How can a small helical protein hold a surface that mixes broad tryptophan rings and other oily side chains with scattered charges? It has to cover the greasy parts while giving nearby polar groups suitable partners. The target is a HEAT repeat domain-containing protein from Bdellovibrio sp., and the binder has 64 residues.

Target: MKLKLFLGVLGITVSTWAAVQSQVAENSQGSFAAQMSVAKNASLPMGARWSALLRAADVASSEQIEEIRTFTKSSDWYMRNAAMMALSKMGGDYAIEEAKKLVKDKALVVRSAAVDLIATKFTLENRKILADELAQNYNFKGKHSLWIRPQIMKHLASRASRDDRAFFARYLFDQDSVIEELAADTLEKITDVNFSGKDHLAQWKVFVKEKKWL

Starting binder: MKLKDVLDKMEANMGDKPKFAVILAVIEEKFKGSDDDESGLEFLIQILEELDDITEEDIEELVS

The predicted pose of the binder on its target:
Amino acid sequence: MKLKLFLGVLGITVSTWAAVQSQVAENSQGSFAAQMSVAKNASLPMGARWSALLRAADVASSEQIEEIRTFTKSSDWYMRNAAMMALSKMGGDYAIEEAKKLVKDKALVVRSAAVDLIATKFTLENRKILADELAQNYNFKGKHSLWIRPQIMKHLASRASRDDRAFFARYLFDQDSVIEELAADTLEKITDVNFSGKDHLAQWKVFVKEKKWL
Amino acid sequence: MKLKDVLDKMEANMGDKPKFAVILAVIEEKFKGSDDDESGLEFLIQILEELDDITEEDIEELVS
């Protein structure tokens, strides 16, 4: 259940807009404390706690971010996920630094939220952090990728240039064909080299060896 | 198979299991505006497979 507005859209007119904005600001301060009380209460349903932390983030001041951050250490995966989602709404370097810790979290849904948050600031360091996660054994199930690996590849591909061709050429030789296809698609986008048909991966592998892009 | 149809079925079948409500909300937010149903379904299945109290049969019931 996702609530769009805590006062609702009900009865809002141009003449009452300023009053609604003033009331929303006041309710938001009171609502932060109330939402955090719900989020902290382990006897309440997990969905209520999860939602409360997200609503707290909607109204949090920068001084209140530390209370939200403490949930990144929760024993409950859904609260660690909620913390990542909440910090993502608030943004900033503080949020990204927390995501760099949680990109190694044991829960897939937490790692996935952390990846998206890191990717909002696409520095060389942050790209390297994401790329390093492609090799981590906790991002595989057997020889198949957990969802994080395609997620990361898509982020890297979205900002790729010709200078990245060696990186994607390496991933043509990944053990997972999903990653191989993403690498090939990216190489086609950034190099103007195109192969079609069902043997295009084999053609790419020969081509990058011949060109010594590896 | 459409991701929306699977999520609707999951919502209808989840009963009082609040962890599914959280998972639904996470998926809906992450794939809002996306038409990459195959990726969304794979993510959903992998999240469900991590849950200690969910069997493969439970997953099939929720998504079929």

All structures and outcomes here are predictions, with no measured affinities behind them. Each variant is made from, and compared with, the working design, the best so far.

Is L44I worth making in the binder?

Result: Probably, yes; a gain in binding is predicted, and I44 is kept. Neither side chain steadily touches the target, so the effect may be an indirect adjustment of helix 3. Binder V22 gains target Y78 and binder E29 gains target W50, while binder V26 loses target V109.

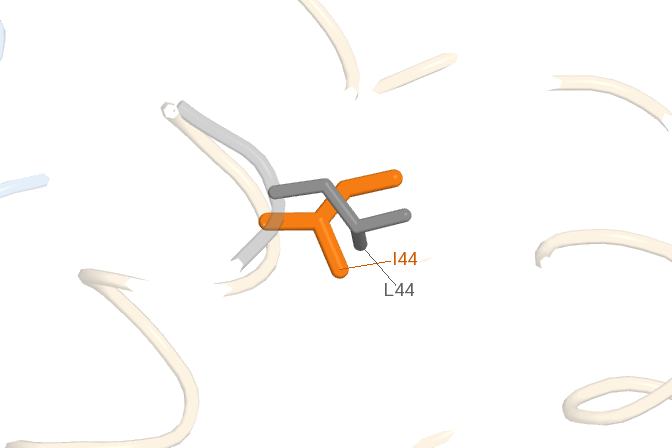
L44I, with no target residue near enough to draw; close-ups show old side chains gray, new ones orange and target residues blue. Throughout, dashed lines are the polar contacts of just the one model drawn; the discussion ignores those that don't recur across predictions.

Does K19F+V22Y+E29V damage binding?

Result: It does, severely, in the prediction. No reliable bound arrangement emerges. Binder V22 sits among target M46, G47, W50, W77 and Y78, where tyrosine may be too large. The other changes in helix 2 could also matter, since they replace residues touching target M46, W50 and M85.

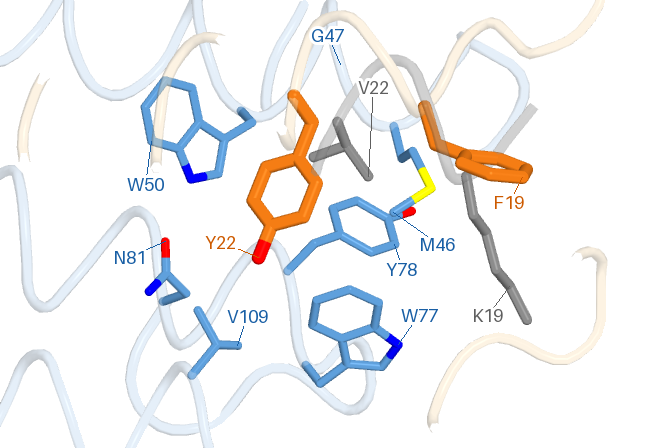
V22Y and K19F near target M46, W50, W77 and Y78.

Is the E11K variant a weaker or stronger partner?

Result: Far weaker, the model suggests. The glutamate in helix 1 has no steady target contact, whereas lysine reaches target W17. The binder shifts, and its S39 trades a hydrogen bond to target W147 for one to K154. The charge reversal may contribute, but these contacts do not explain so large a fall.

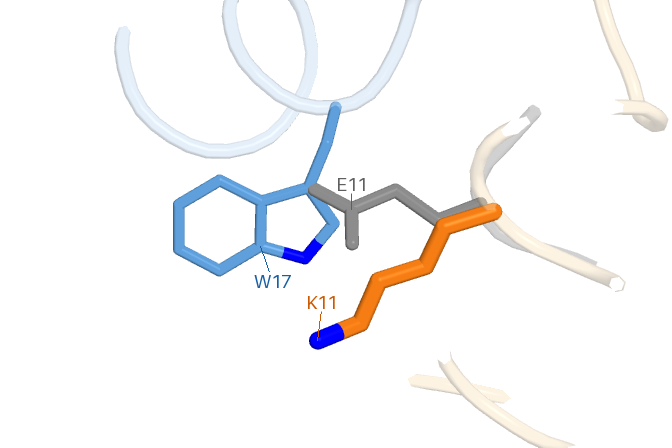
E11K near target W17, with the old binder laid onto the new pose.

Would E42R+Q46E bind better or worse than the working design?

Result: Better, by prediction, and both changes are carried forward. In helix 3, binder E42 only grazes target W147. Arginine lies against that ring, hydrogen-bonds to the backbone of target S145 and forms a salt bridge with target D176. Binder E46 keeps glutamine's contacts with target L146 and W147. A positive charge near D176 plausibly helps, though the changes are not tested separately and the binder also moves.

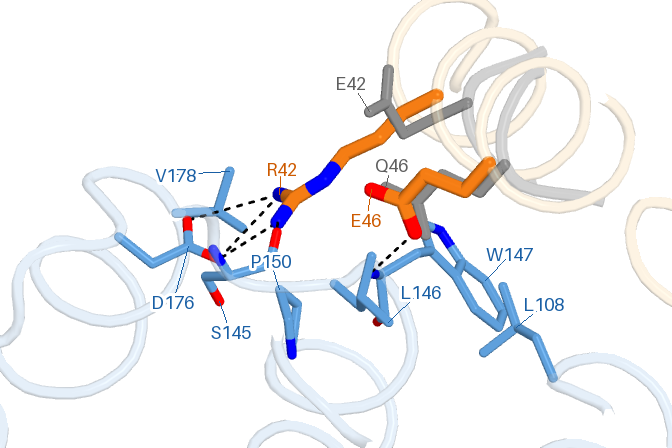
E42R and Q46E near target S145, L146, W147 and D176.

Is F31V worth adopting?

Result: Probably not; binding is predicted to fall sharply, and the model cannot place the binder with confidence. Binder F31, in helix 2, rests against target W147. Valine probably lacks the reach and flat face to replace it.

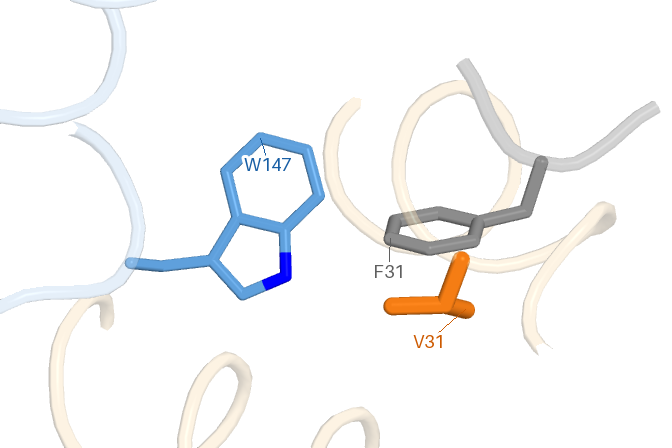
F31V beside target W147.

Does A25L+V26I+S39G harm binding?

Result: It doesn't; predicted binding improves, and this becomes the working design. Binder L25 adds target G47 to alanine's contact with target W50. Binder I26 settles against target W50, N81 and V109, where valine only brushed W50 and N81. Glycine gives up serine's hydrogen bonds to target W147, while the shifted binder gains a salt bridge from its D36 to target K154. Fuller hydrophobic packing may outweigh the lost bonds, but no single change can take the credit.

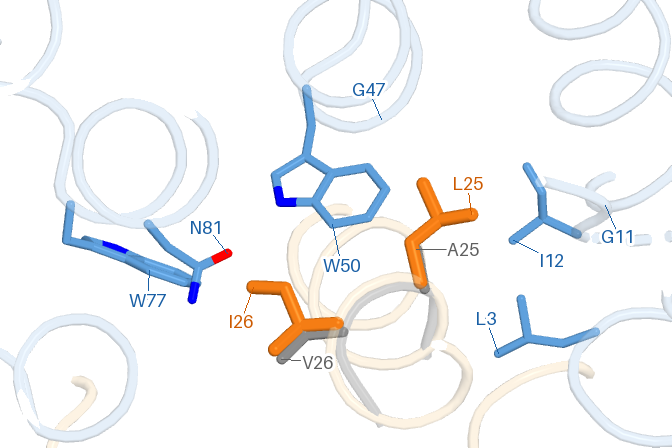
A25L and V26I near target G47, W50 and N81, with the old binder laid onto the new pose.

Does L3Y make a weaker or stronger partner?

Result: Apparently neither; computed binding is about the same, and leucine stays. Neither side chain at this helix 1 position holds a steady target contact, which may explain the tolerance.

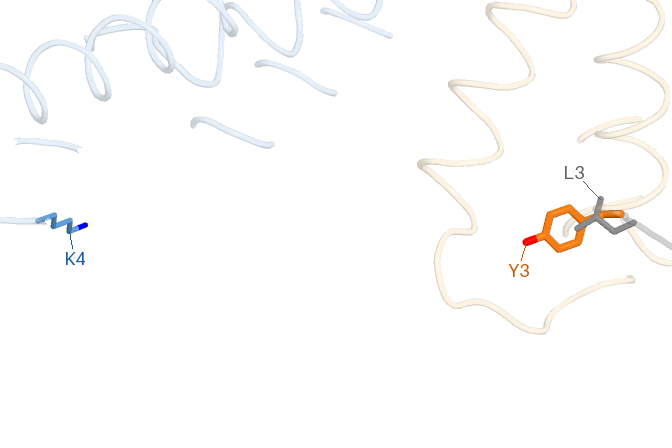
Binder L3Y near target K4.

If you ordered L25I+R42K, should you expect better or worse binding?

Result: Worse; predicted binding drops. Binder I25 keeps target W50 but loses G47. Binder K42 retains the bond to target S145 and touches L146 and W147, but loses the D176 salt bridge. Positive charge alone may not replace arginine's longer, forked tip, although either change could be responsible.

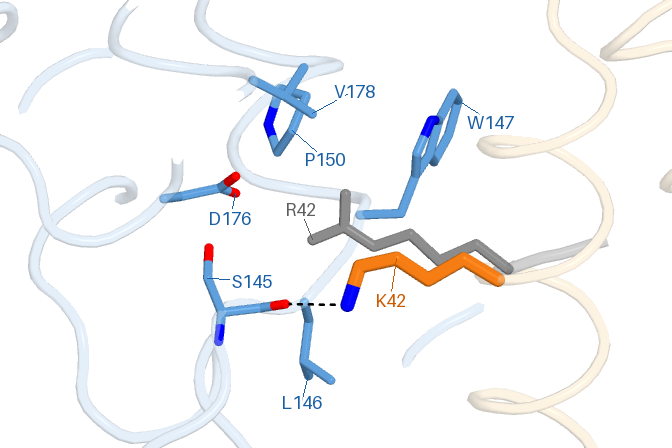
R42K near target S145, W147 and D176.

Is P18Y+D36I+E50L worth trying?

Result: Probably not; a steep loss is predicted, with no trustworthy pose. Binder P18 only skims target M46, but the loop residue D36 pairs with target K154, and binder E50 hydrogen-bonds to the backbone of target L108. Isoleucine and leucine side chains cannot make those polar links, which is one possible cause.

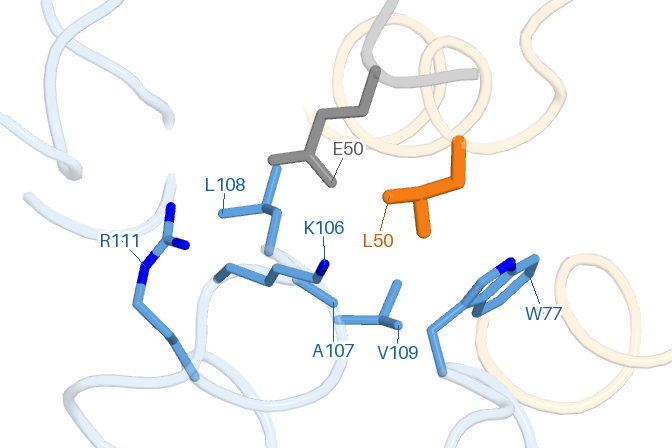
E50L near target K106, L108 and R111, with the variant laid onto the earlier pose.

Does L25I+L51R damage binding?

Result: It does; modelled binding suffers badly. Binder I25 again loses target G47. Binder R51 still touches target W77, but puts a charge where leucine offered an oily surface, which may be costly. The binder shifts, its K19 leaving target W77 and its E29 leaving target M85.

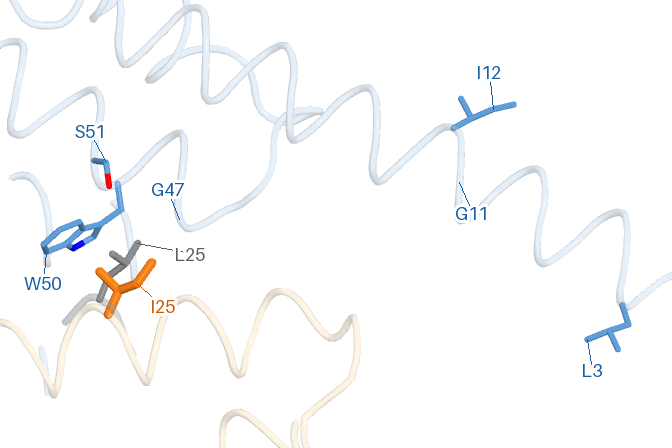
L25I near target G47, W50 and S51.

Is V22G+G39L a weaker or stronger partner?

Result: Much weaker, according to the prediction. Binder L39 gains packing and a backbone hydrogen bond with target W147. Binder G22, however, loses target W50, W77 and Y78 and only grazes M46 and G47. Emptying that cluster, with a residue that also tends to loosen helices, seems the likelier cause.

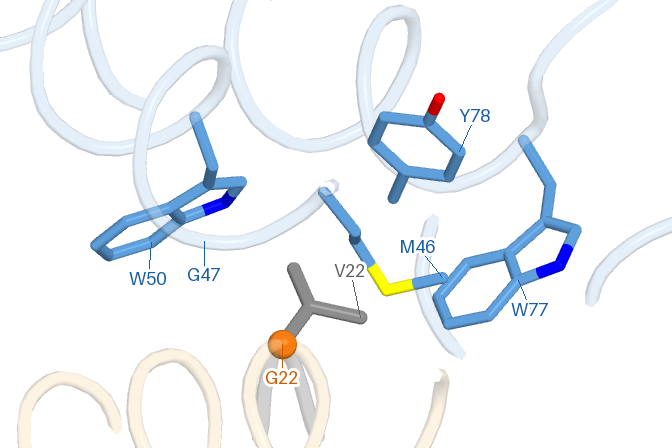
V22G among target M46, G47, W50, W77 and Y78.

Would L3I+F43W+L51H bind better or worse?

Result: Worse, by prediction. Binder I3 stays clear of the target, and H51 keeps target W77. Binder W43 retains phenylalanine's contacts with target L108, V109, S112 and W147 and adds a hydrogen bond to S112, but binder K30 loses its own bond there. The larger ring may merely swap one bond for another, and the more polar histidine may suit W77 less well.

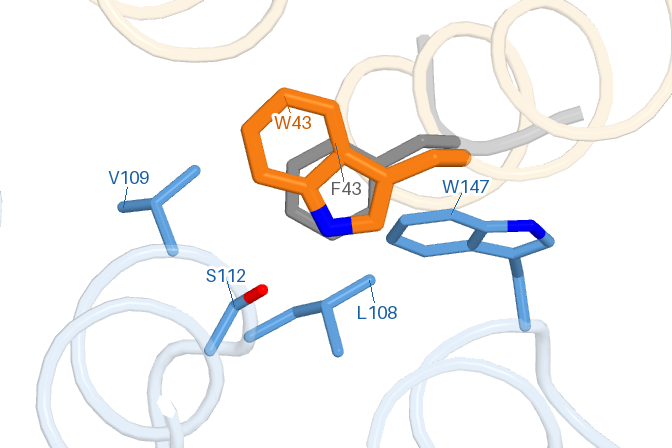
F43W among target L108, V109, S112 and W147.

Is E28Y worth making?

Result: Not for binding; little change is expected, and glutamate stays. Binder E28 touches target L3 and hydrogen-bonds to the backbone of target K4. Tyrosine instead meets target F6, L7, L10, I12 and W17 as the pose shifts. This N-terminal stretch of the target may be too mobile to reward extra packing.

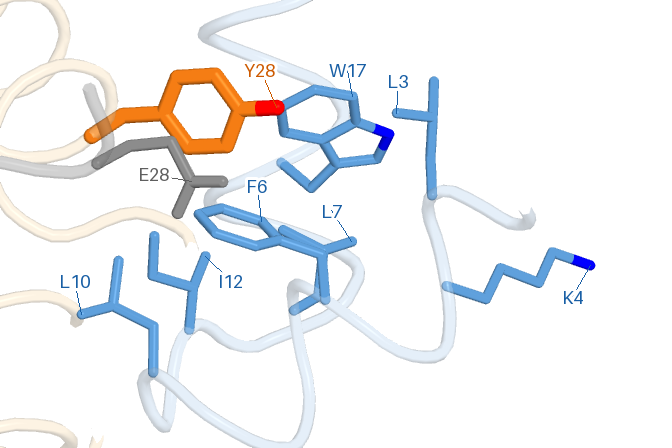
E28Y near target F6, L7, L10, I12 and W17.

Does E11D+L25A+R42E hurt binding?

Result: It does, and the predicted loss is large. Binder D11 loses the contact that E11 now makes with target T13, and A25 loses target G47. Binder E42 keeps target W147 but forfeits the S145 bond and D176 salt bridge, and may repel that aspartate. The shares of the loss cannot be separated.

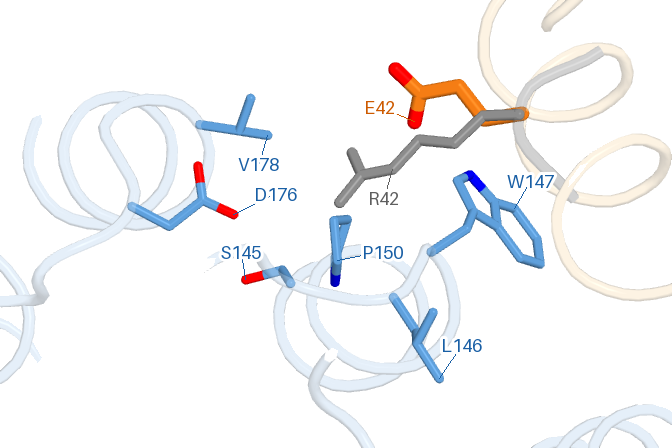
R42E near target S145, W147 and D176.

Is L25Y+I47V+E50Y a weaker or stronger partner?

Result: Far weaker, it appears from the model. Binder Y25 still touches target G47 and W50, so those contacts alone do not secure a good result. Binder V47 keeps target V109, but Y50 abandons target L108 and its backbone bond for K106. Losing that anchor, or crowding from the new rings, may be responsible.

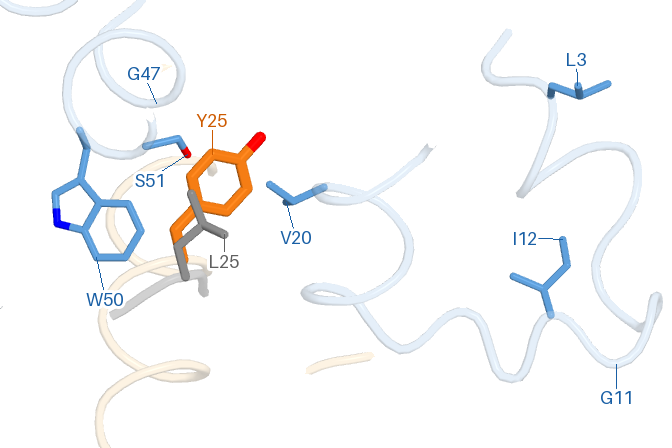
L25Y near target G47, W50 and S51.

Should you expect L7G+E46R to bind better or worse?

Result: Much worse; predicted binding drops steeply. Binder E46 lies against target L146 and W147 and hydrogen-bonds to the W147 backbone. Arginine loses that bond and only brushes target H144, S145 and L146, perhaps because it cannot accept a hydrogen bond as glutamate and glutamine can. Binder L7 has no steady target contact, but glycine there may destabilize helix 1.

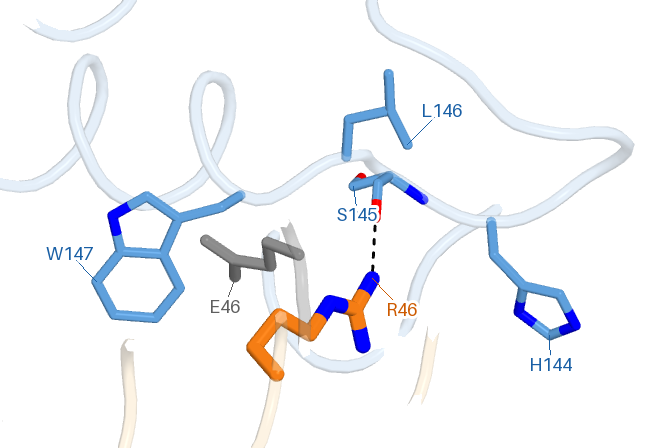
E46R near target H144, S145, L146 and W147, with the old binder laid onto the new pose.

The best design overall carries A25L+V26I+S39G+E42R+L44I+Q46E. It is predicted to bind far better than the start, with a confidently modelled interface.

Final binder: MKLKDVLDKMEANMGDKPKFAVILLIIEEKFKGSDDDEGGLRFIIEILEELDDITEEDIEELVS

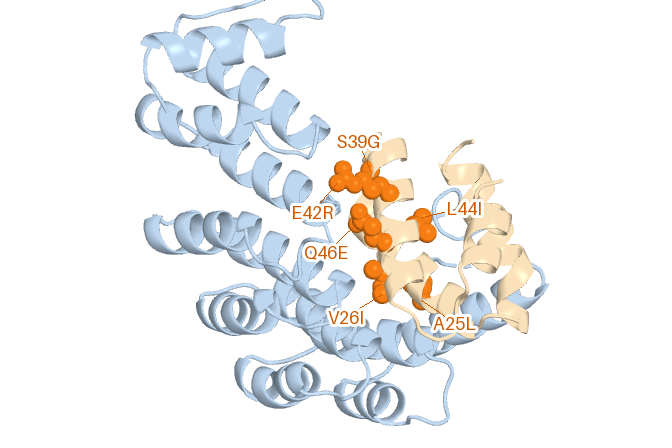
The final complex, with the target pale blue, the binder pale orange and side chains that differ from the start as orange spheres.

What does this target want from a binder? The predictions favor hydrophobic side chains of moderate size around target W50 and W77: valine at binder position 22, leucine at 25 and 51, and isoleucine at 26. Around target W147 they favor phenylalanine at binder positions 31 and 43. Away from the contact surface, isoleucine is preferred to leucine at 44.

They also favor retaining the polar links: binder R42 to target S145 and D176, binder E46 and E50 to the backbones of target W147 and L108, and binder K30 and D36 to target D116 and K154. Most of these preferences are inferred from combined changes.

The clearest things to avoid, each tested alone, are valine at binder position 31 and lysine at 11. Glycine or tyrosine at 22, arginine at 46 and replacing the glutamate at 50 also accompany large predicted losses, while extra contact with the target's N-terminal stretch brings no predicted gain.